Designing an antibody against the UPF0235 protein GYA66_12135

The surface this antibody covered on GYA66_12135, a UPF0235 protein from Hyphomicrobiales, spanned several strands, neighbouring helices and loops, and the C-terminal tail. It mixed nonpolar patches with charged side chains, many of them basic.

Target sequence: MAPLRTTPKGLFLDVKATPKAARAEVAGIRNGALLVKVTAAPEKGKANAAVAALLAKEMGIPKSAFELVTGDTDRNKSFRLVSHAEAVQSWLEGLRGRLHQE

Starting antibody Fv: VH: QVQLVQSGAEVKKPGASVKVSCKASGYNFTNSAMNWVRQAPGQGLEWMGNIYPDDGDTNYNEKFKNRVTMTRDTSTSTVYMELSSLRSEDTAVYYCARRLVGLLLYWGQGTLVTVSS VL: DIVMTQSPDSLAVSLGERATINCKSSQSLLDSDFNINELTWYQQKPGQPPKLLIYWASERVSGVPDRFSGSGSGTDFTLTISSLQAEDVAVYYCQNSFTDAYTFGGGTKVEIK

Folding the sequences together gives this model.
Amino acid sequence: MAPLRTTPKGLFLDVKATPKAARAEVAGIRNGALLVKVTAAPEKGKANAAVAALLAKEMGIPKSAFELVTGDTDRNKSFRLVSHAEAVQSWLEGLRGRLHQE
Amino acid sequence: QVQLVQSGAEVKKPGASVKVSCKASGYNFTNSAMNWVRQAPGQGLEWMGNIYPDDGDTNYNEKFKNRVTMTRDTSTSTVYMELSSLRSEDTAVYYCARRLVGLLLYWGQGTLVTVSS
Amino acid sequence: DIVMTQSPDSLAVSLGERATINCKSSQSLLDSDFNINELTWYQQKPGQPPKLLIYWASERVSGVPDRFSGSGSGTDFTLTISSLQAEDVAVYYCQNSFTDAYTFGGGTKVEIK
Repeated sequence: MAPLRTTPKGLFLDVKATPKAARAEVAGIRNGALLVKVTAAPEKGKANAAVAALLAKEMGIPKSAFELVTGDTDRNKSFRLVSHAEAVQSWLEGLRGRLHQE
Repeated sequence: QVQLVQSGAEVKKPGASVKVSCKASGYNFTNSAMNWVRQAPGQGLEWMGNIYPDDGDTNYNEKFKNRVTMTRDTSTSTVYMELSSLRSEDTAVYYCARRLVGLLLYWGQGTLVTVSS
Repeated sequence: DIVMTQSPDSLAVSLGERATINCKSSQSLLDSDFNINELTWYQQKPGQPPKLLIYWASERVSGVPDRFSGSGSGTDFTLTISSLQAEDVAVYYCQNSFTDAYTFGGGTKVEIK
């Protein structure tokens, strides 16, 4: 179920990020990716940390639940869910139940 | 389920202030901006401003900037909108609305404020 | 501020016929980063809060009947009710959701002819 992807190495969350936004926020789901805006500069470490922090806050789980796997310098990123996968899945299902986003 | 429950109707005299509450439940209160929108009888919708409950930051429509104050209490998951120096044209239904994914997805039931001599 | 202009102000349509509401914005509502037109449509019945119908110009919120459709891009948008039902009698608003300082169209009252 996009933006979650089942792999032999676990559950991956696919994200499309925009740096240097006025405010950090989740902007929806489109084309199989969770759309996020972050205020951090596009420097690779800062934007990646800001995305993980935003998602953790939104979903009420620790930031350490998200391990960056791909997209260190790319707007298109994938995070492995190292913990709290049920909370992430429940959060995504709640949004989809309201908006039918894919 | 997300619920936004507002305080009851108010009758005020010109020059008074009104403070409307909006209690949120069913989501992480600090994760979403709360917006206030009003509607005078027979009129359209008018955005008044918002508050971000995590840090208390506010943005006000310039029309109300000198008369409106928005606050929050994170311990009770409640936002407040206070409008001062009331006039008869402030008679309206006042709505709180939760922003999620850029959209006002959830609305309170509305609070009628009547300003009359 | 982005000015939202709706037309017509009121519209009378026979049951089962098509209703068409237009909305124009003073600026483009296209978010080029995500390629999304951030235009929202609401339905409001007397004594009720507005109900979100359409987001991103054309996407229906869950539970909204298929007879409601949104179209358009940039600055010109349309809400269409393909076959008007009695329960569709309401006021419809478009809204700029591109900026945090939301602005609404003046509304279109839809009635049965």

All structures and outcomes here were computed, and none was tested experimentally. HC and LC mark the antibody's heavy and light chains, and residues without a prefix belong to the target. Numbering is sequential along each chain. Each variant was built on and compared with the reference, the best design up to that point.

1. The first variant combined HC Y52->V and HC V101->M. The tyrosine had rested against R23, and the valine against V26, A27, G28 and L95. Predicted affinity was lower than the reference's. The methionine added L99 to the old contacts, but HC V52 had no stable partner and HC D57 lost its salt bridge to R23. Those losses may have outweighed the extra reach.

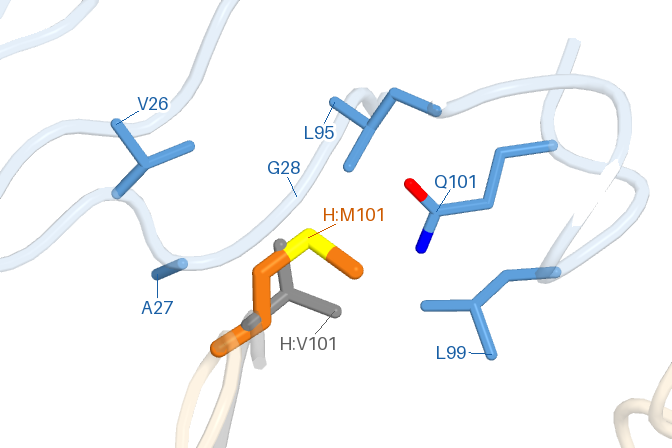
HC V101->M near V26, A27, G28, L95 and L99, with the old side chain gray, the new one orange and target residues blue. Each close-up shows one of several predicted models, with close polar atoms joined by dashes; the text counts only contacts that most of the models share.

2. HC N31->I came with LC E38->D. The asparagine had hydrogen-bonded to the backbone of K57 and E58, while the glutamate grazed K37. The pair reduced modelled affinity. Isoleucine leaned on E58, but its side chain could not form those bonds, and the shorter aspartate made no lasting contact. Either loss could have mattered.

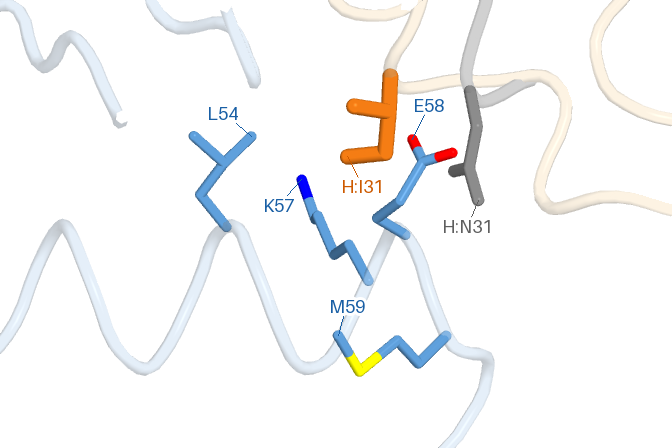
HC N31->I beside L54, K57, E58 and M59.

3. LC D33->N neutralized an aspartate that touched T18 and formed a salt bridge with R75. This made the antibody a better predicted binder, and it became the reference. Asparagine hydrogen-bonded to T18 and R75, and through its backbone to K16. That network apparently outweighed the lost salt bridges, including the one from LC D31 to K37.

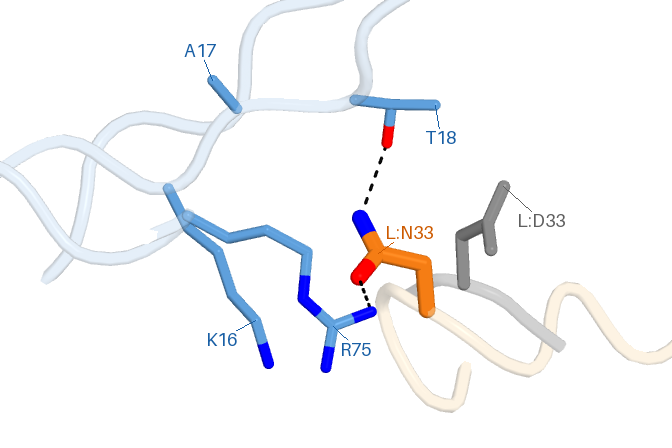
LC D33->N beside K16, T18 and R75.

4. HC D54->Y removed salt bridges to R23 and K57, while LC N33->D reverted the residue bonded to K16, T18 and R75. Together they boosted computed affinity and were carried forward. The antibody shifted, setting HC Y54 against G60 and I61 and HC Y52 against K57 and E58, while LC D33 regained its R75 bridge. Since the reversion undid a helpful change, the tyrosine was the likelier source of the gain.

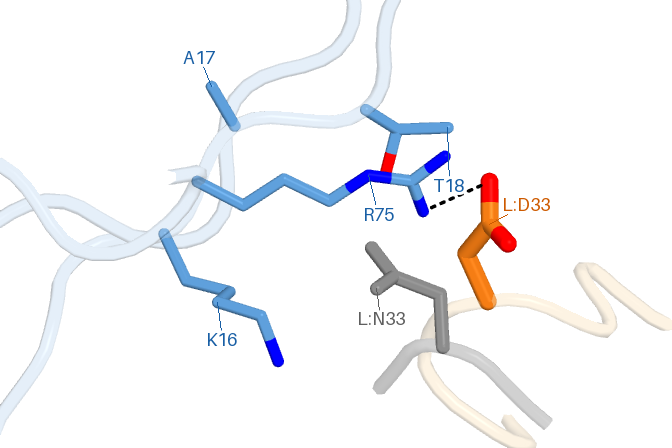
LC N33->D beside K16, T18 and R75.

5. This variant carried HC Y54->L, HC D57->P, LC D33->S and LC I36->M. In that order, the old residues had contacted G60 and I61; K57; T18 and R75; and R30. Predicted affinity was far lower. The antibody could not be placed reliably on the target, so no new contacts could explain the drop.

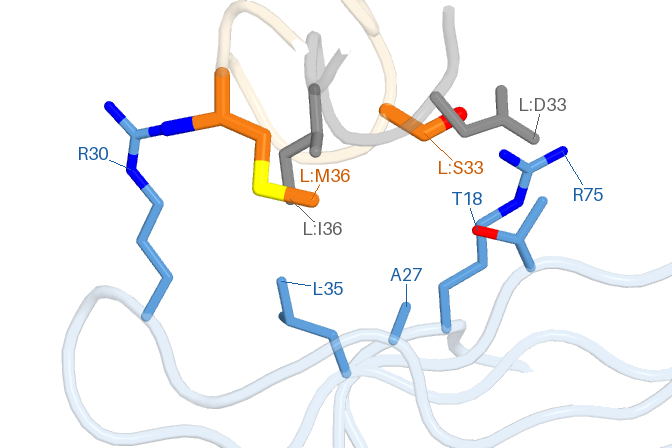
LC D33->S and LC I36->M with T18, R30, L35 and R75.

6. HC Y54->E replaced the ring beside G60 and I61, and LC E38->F replaced a glutamate that now bridged to K37 while lying near the like-charged E25. The changes sharply reduced modelled affinity. HC E54 paired with K57, the phenylalanine found no steady partner, and the antibody shifted, returning HC Y52 to R23. Losing the HC Y54 ring may have undone the newer binding arrangement.

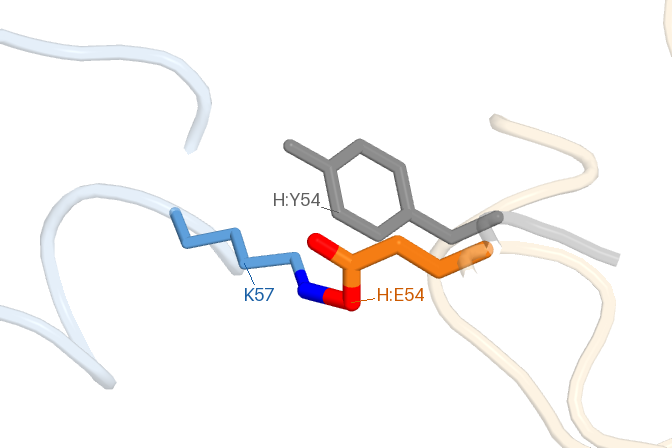
HC Y54->E near K57, with the old binder laid onto the new pose.

7. HC R99->K and HC L100->M came with LC R60->Y and LC S97->L. HC R99 had bridged to E58, HC L100 lay against W91, G94 and L95, LC R60 brushed H100, and the LC S97 backbone bonded to R23. The result was a roughly equivalent predicted binder, so the reference stayed. Lysine bridged to E25 instead, methionine kept W91 and L95, and both LC positions kept their contacts, suggesting an even trade.

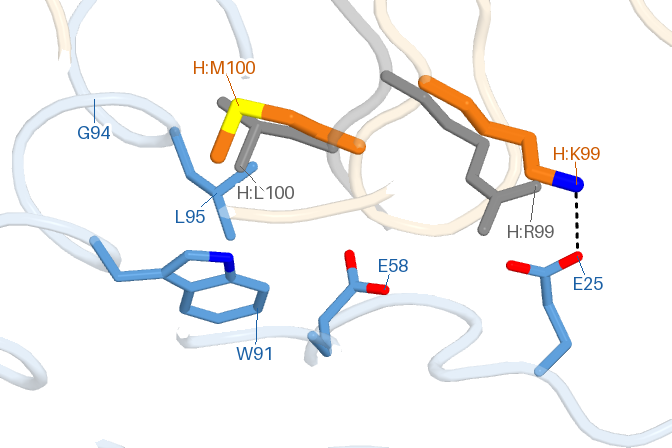
HC L100->M and HC R99->K among E25, E58, W91, G94 and L95.

8. LC N35->D put a negative charge on a residue in light contact with R30. It left computed affinity essentially unaltered and was not kept. The aspartate also only skimmed R30, probably too loosely to profit from the opposite charge.

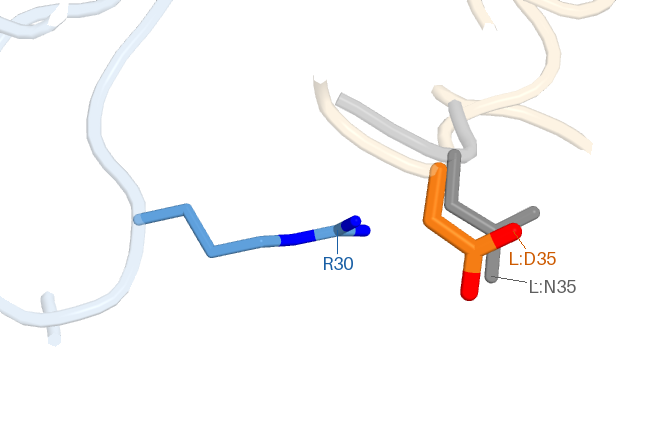
LC N35->D beside R30.

9. HC N31->I returned alongside HC L105->Y, LC T99->S and LC D100->E. HC N31 had bonded to the backbone of M59 and W91, HC L105 engaged R98 and L99, and both LC residues met R23. Predicted affinity was higher, and this became the reference. HC Y105 lay against R98, LC S99 kept the backbone bond to R23, and HC I31 and LC E100 made only glancing contacts. Elsewhere, HC S32 and HC Y54 gained bonds to the backbone of E58 and I61, respectively. Better seating may explain the gain, but no change was isolated.

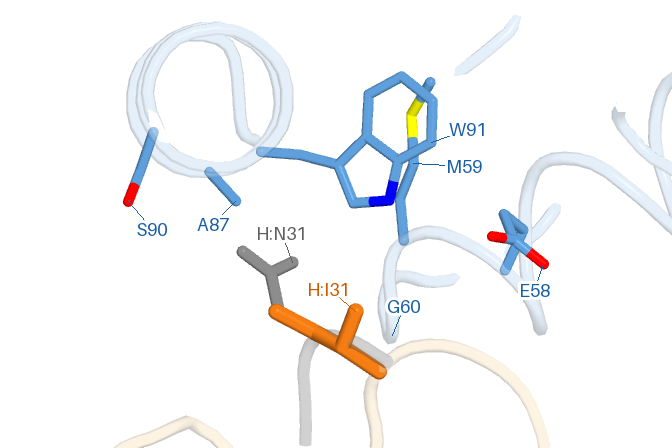
HC N31->I near E58, M59, G60 and W91.

10. HC G102->A altered a residue bonded backbone to backbone with V26, and LC R60->E altered one at the edge of H100. The pair was about neutral for modelled affinity and was left behind. Both contacts persisted, presumably because neither relied much on the side chain.

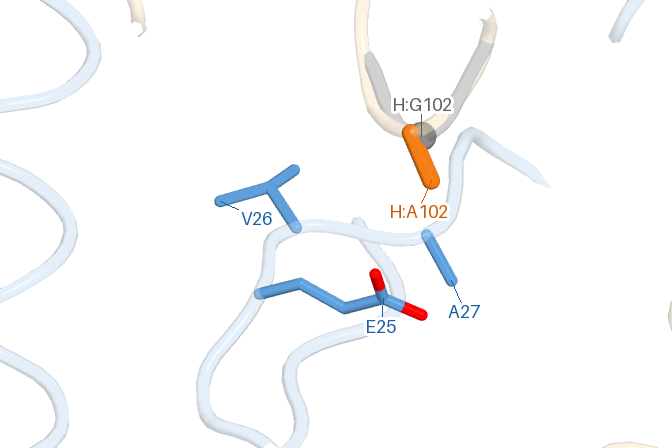
HC G102->A beside E25, V26 and A27.

11. Next came HC Y54->D, HC V101->A, LC L39->V and LC V61->I. HC Y54 had covered K57, G60 and I61, and HC V101 sat among A27, G28, W91 and L95. LC L39 had no stable contact, and LC V61 grazed R98 and L99. The antibody became a much poorer predicted binder. Aspartate bridged to K57 and isoleucine settled on L99, but alanine retained only A27. Lost packing at the two HC positions was the likely cost.

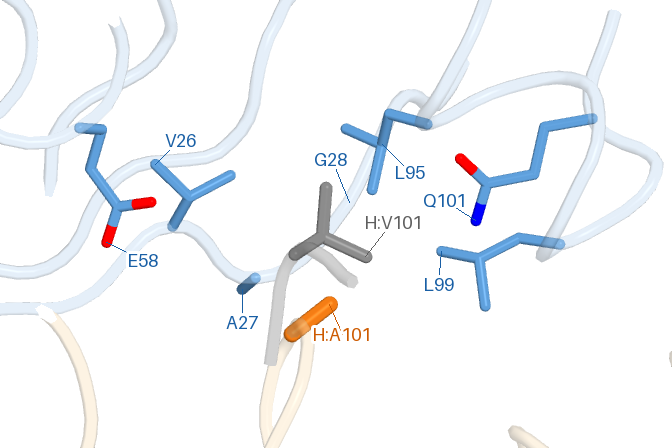
HC V101->A near V26, A27, G28 and L95.

12. HC I31->V trimmed a residue loosely touching K57 through G60 and W91, while HC Y54->D again took the ring from K57, G60 and I61. Incorporating both greatly reduced computed affinity. Valine rested on K57 and E58, and aspartate bridged to R23 and K57. Those bridges seemingly could not replace the tyrosine's fit, although the valine may have shared the blame.

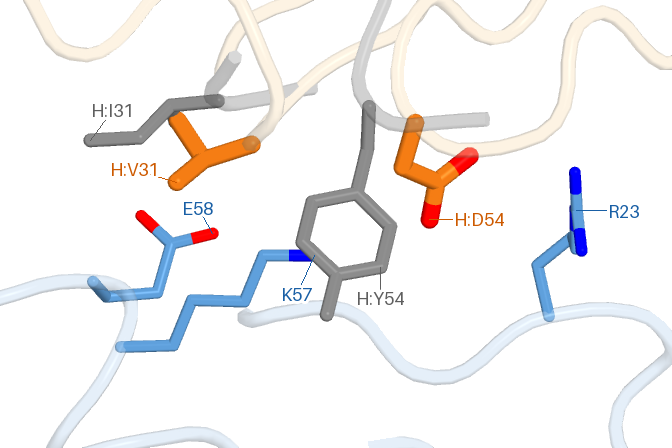
HC Y54->D and HC I31->V near R23, K57 and E58, with the old binder laid onto the new pose.

13. HC Y52->F removed the hydroxyl from a ring lying against K57, and LC S99->R replaced a serine whose backbone bonded to R23. Predicted affinity was lower. Phenylalanine kept K57 and added L54, whereas arginine lost the bond and only brushed A22 and R23. A positive charge near R23 may have hurt, though the two changes were not separated.

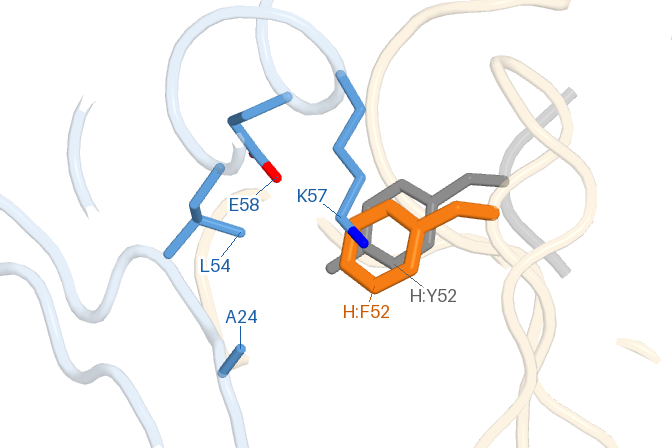
HC Y52->F among A24, L54, K57 and E58.

14. HC Y54->S and HC G102->K were combined with LC D33->M and LC Y55->F. HC Y54 had met K57, G60 and I61, and HC G102 bonded to V26. LC D33 held K16, T18 and R75, and LC Y55 lay along L99, H100 and Q101. The set strongly reduced modelled affinity. Serine scarcely reached K57, and lysine lost the V26 bond, bridging to E25 but approaching the positive R23 and K37. Methionine and phenylalanine kept packing without the polar bonds. Several losses probably added up.

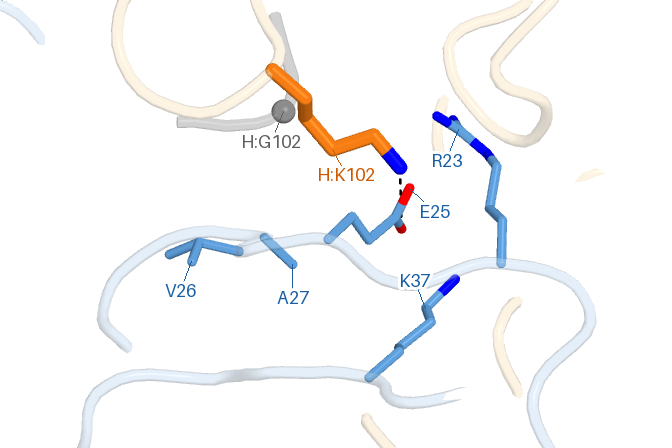
HC G102->K among R23, E25, V26, A27 and K37.

15. LC W56->Y shrank a ring nestled against G28, L35 and Q101, and LC S62->D replaced a serine bonded to G97, R98 and H100. This gave a far poorer predicted binder. Tyrosine instead touched R30 and bonded to the A27 backbone, while aspartate stayed on the tail but lost the G97 and H100 bonds. Vacating the tryptophan's site plausibly contributed.

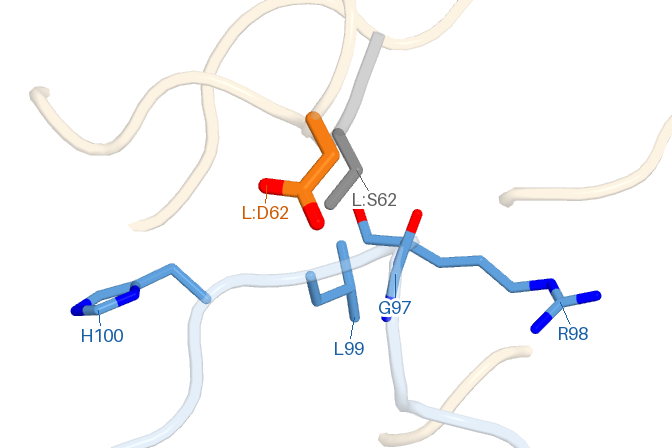
LC S62->D along G97, R98, L99 and H100.

16. LC Y55->W enlarged a ring that touched L99 and Q101 and bonded to the H100 backbone, and LC S62->R replaced the serine bonded to G97, R98 and H100. Incorporating them reduced computed affinity. Tryptophan rested against L99 and H100, and arginine retained G97 and R98. Neither bonded to H100, suggesting that the bulkier pair suited the tail less well.

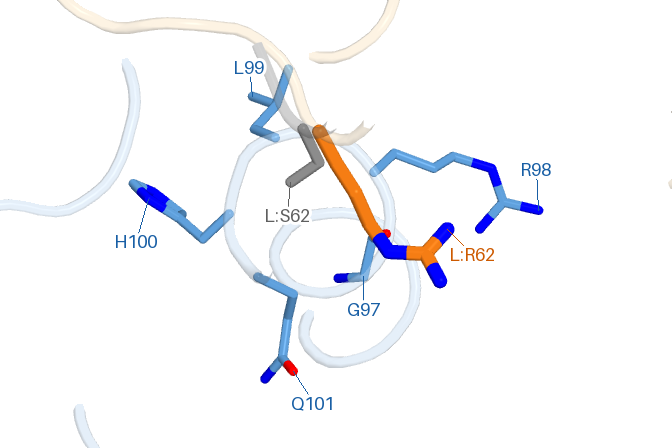
LC S62->R along G97 through Q101.

17. HC Y54->R alone replaced the tyrosine that covered K57, G60 and I61 and bonded to the I61 backbone. Predicted affinity was lower. Arginine still reached G60 and I61 but gave up K57 and bonded to the G60 backbone instead. A neutral ring probably suited the spot beside that lysine better than a flexible, positive chain.

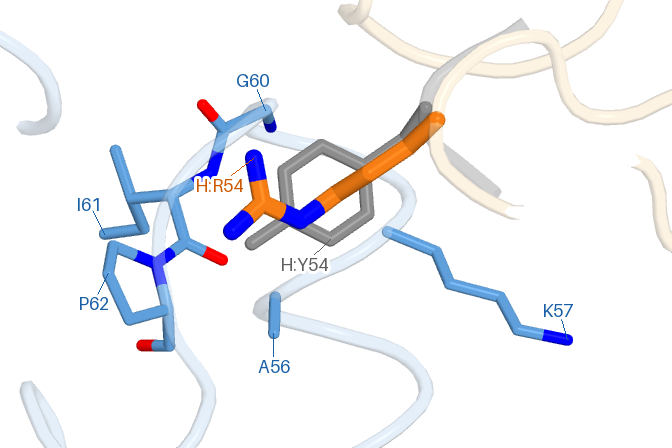
HC Y54->R near K57, G60, I61 and P62.

18. LC W56->S alone removed the ring contacting G28, L35 and Q101. The change greatly reduced modelled affinity. Serine made no lasting contact, and HC V101 lost touch with A27. The tryptophan's broad nonpolar face apparently filled a space that serine could not.

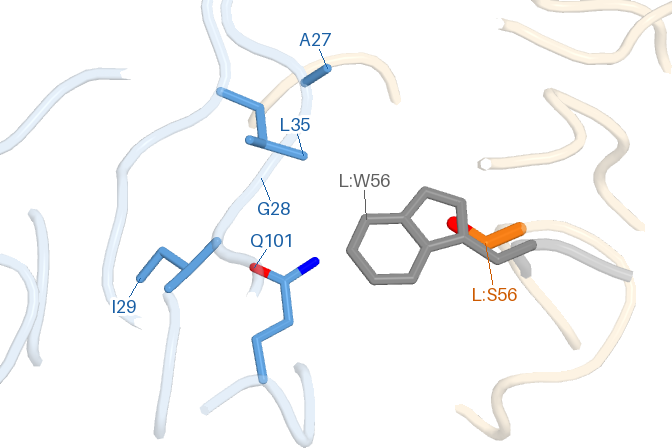
LC W56->S near A27, G28, L35 and Q101.

The best design overall was variant 9, predicted to bind far better than the start, with a confidently modelled interface. It carried HC N31->I, HC D54->Y, HC L105->Y, LC T99->S and LC D100->E.

Final sequence: VH: QVQLVQSGAEVKKPGASVKVSCKASGYNFTISAMNWVRQAPGQGLEWMGNIYPYDGDTNYNEKFKNRVTMTRDTSTSTVYMELSSLRSEDTAVYYCARRLVGLLYYWGQGTLVTVSS VL: DIVMTQSPDSLAVSLGERATINCKSSQSLLDSDFNINELTWYQQKPGQPPKLLIYWASERVSGVPDRFSGSGSGTDFTLTISSLQAEDVAVYYCQNSFSEAYTFGGGTKVEIK

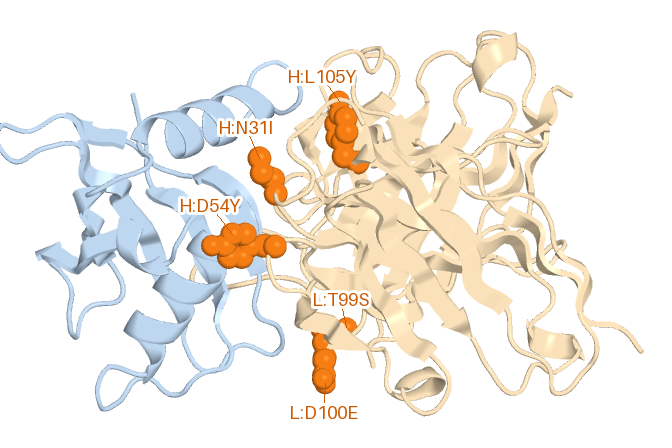
The final complex, with the target pale blue, the binder pale orange and side chains that differ from the start as orange spheres.

For this target, the predictions most clearly favored two aromatic anchors: tyrosine at HC 54 against K57, G60 and I61, and tryptophan at LC 56 against G28, L35 and Q101. Every variant that replaced either fared worse, including those with a single change.

Less directly, combined changes supported keeping a compact nonpolar valine at HC 101, tyrosine at HC 52, glutamate at LC 38 opposite K37, and the hydrogen-bonding LC Y55 and LC S62 along the tail. HC 102 accommodated glycine or alanine beside V26. LC 33 suited a polar partner for T18 and R75, and asparagine beat aspartate in the only isolated comparison, though it was never tried with HC Y54.

The predictions argued against shrinking the anchors or trading their packing for salt bridges, however inviting the basic surface looked. More tentatively, they disfavored adding positive charge near R23 and giving up hydrogen bonds to H100.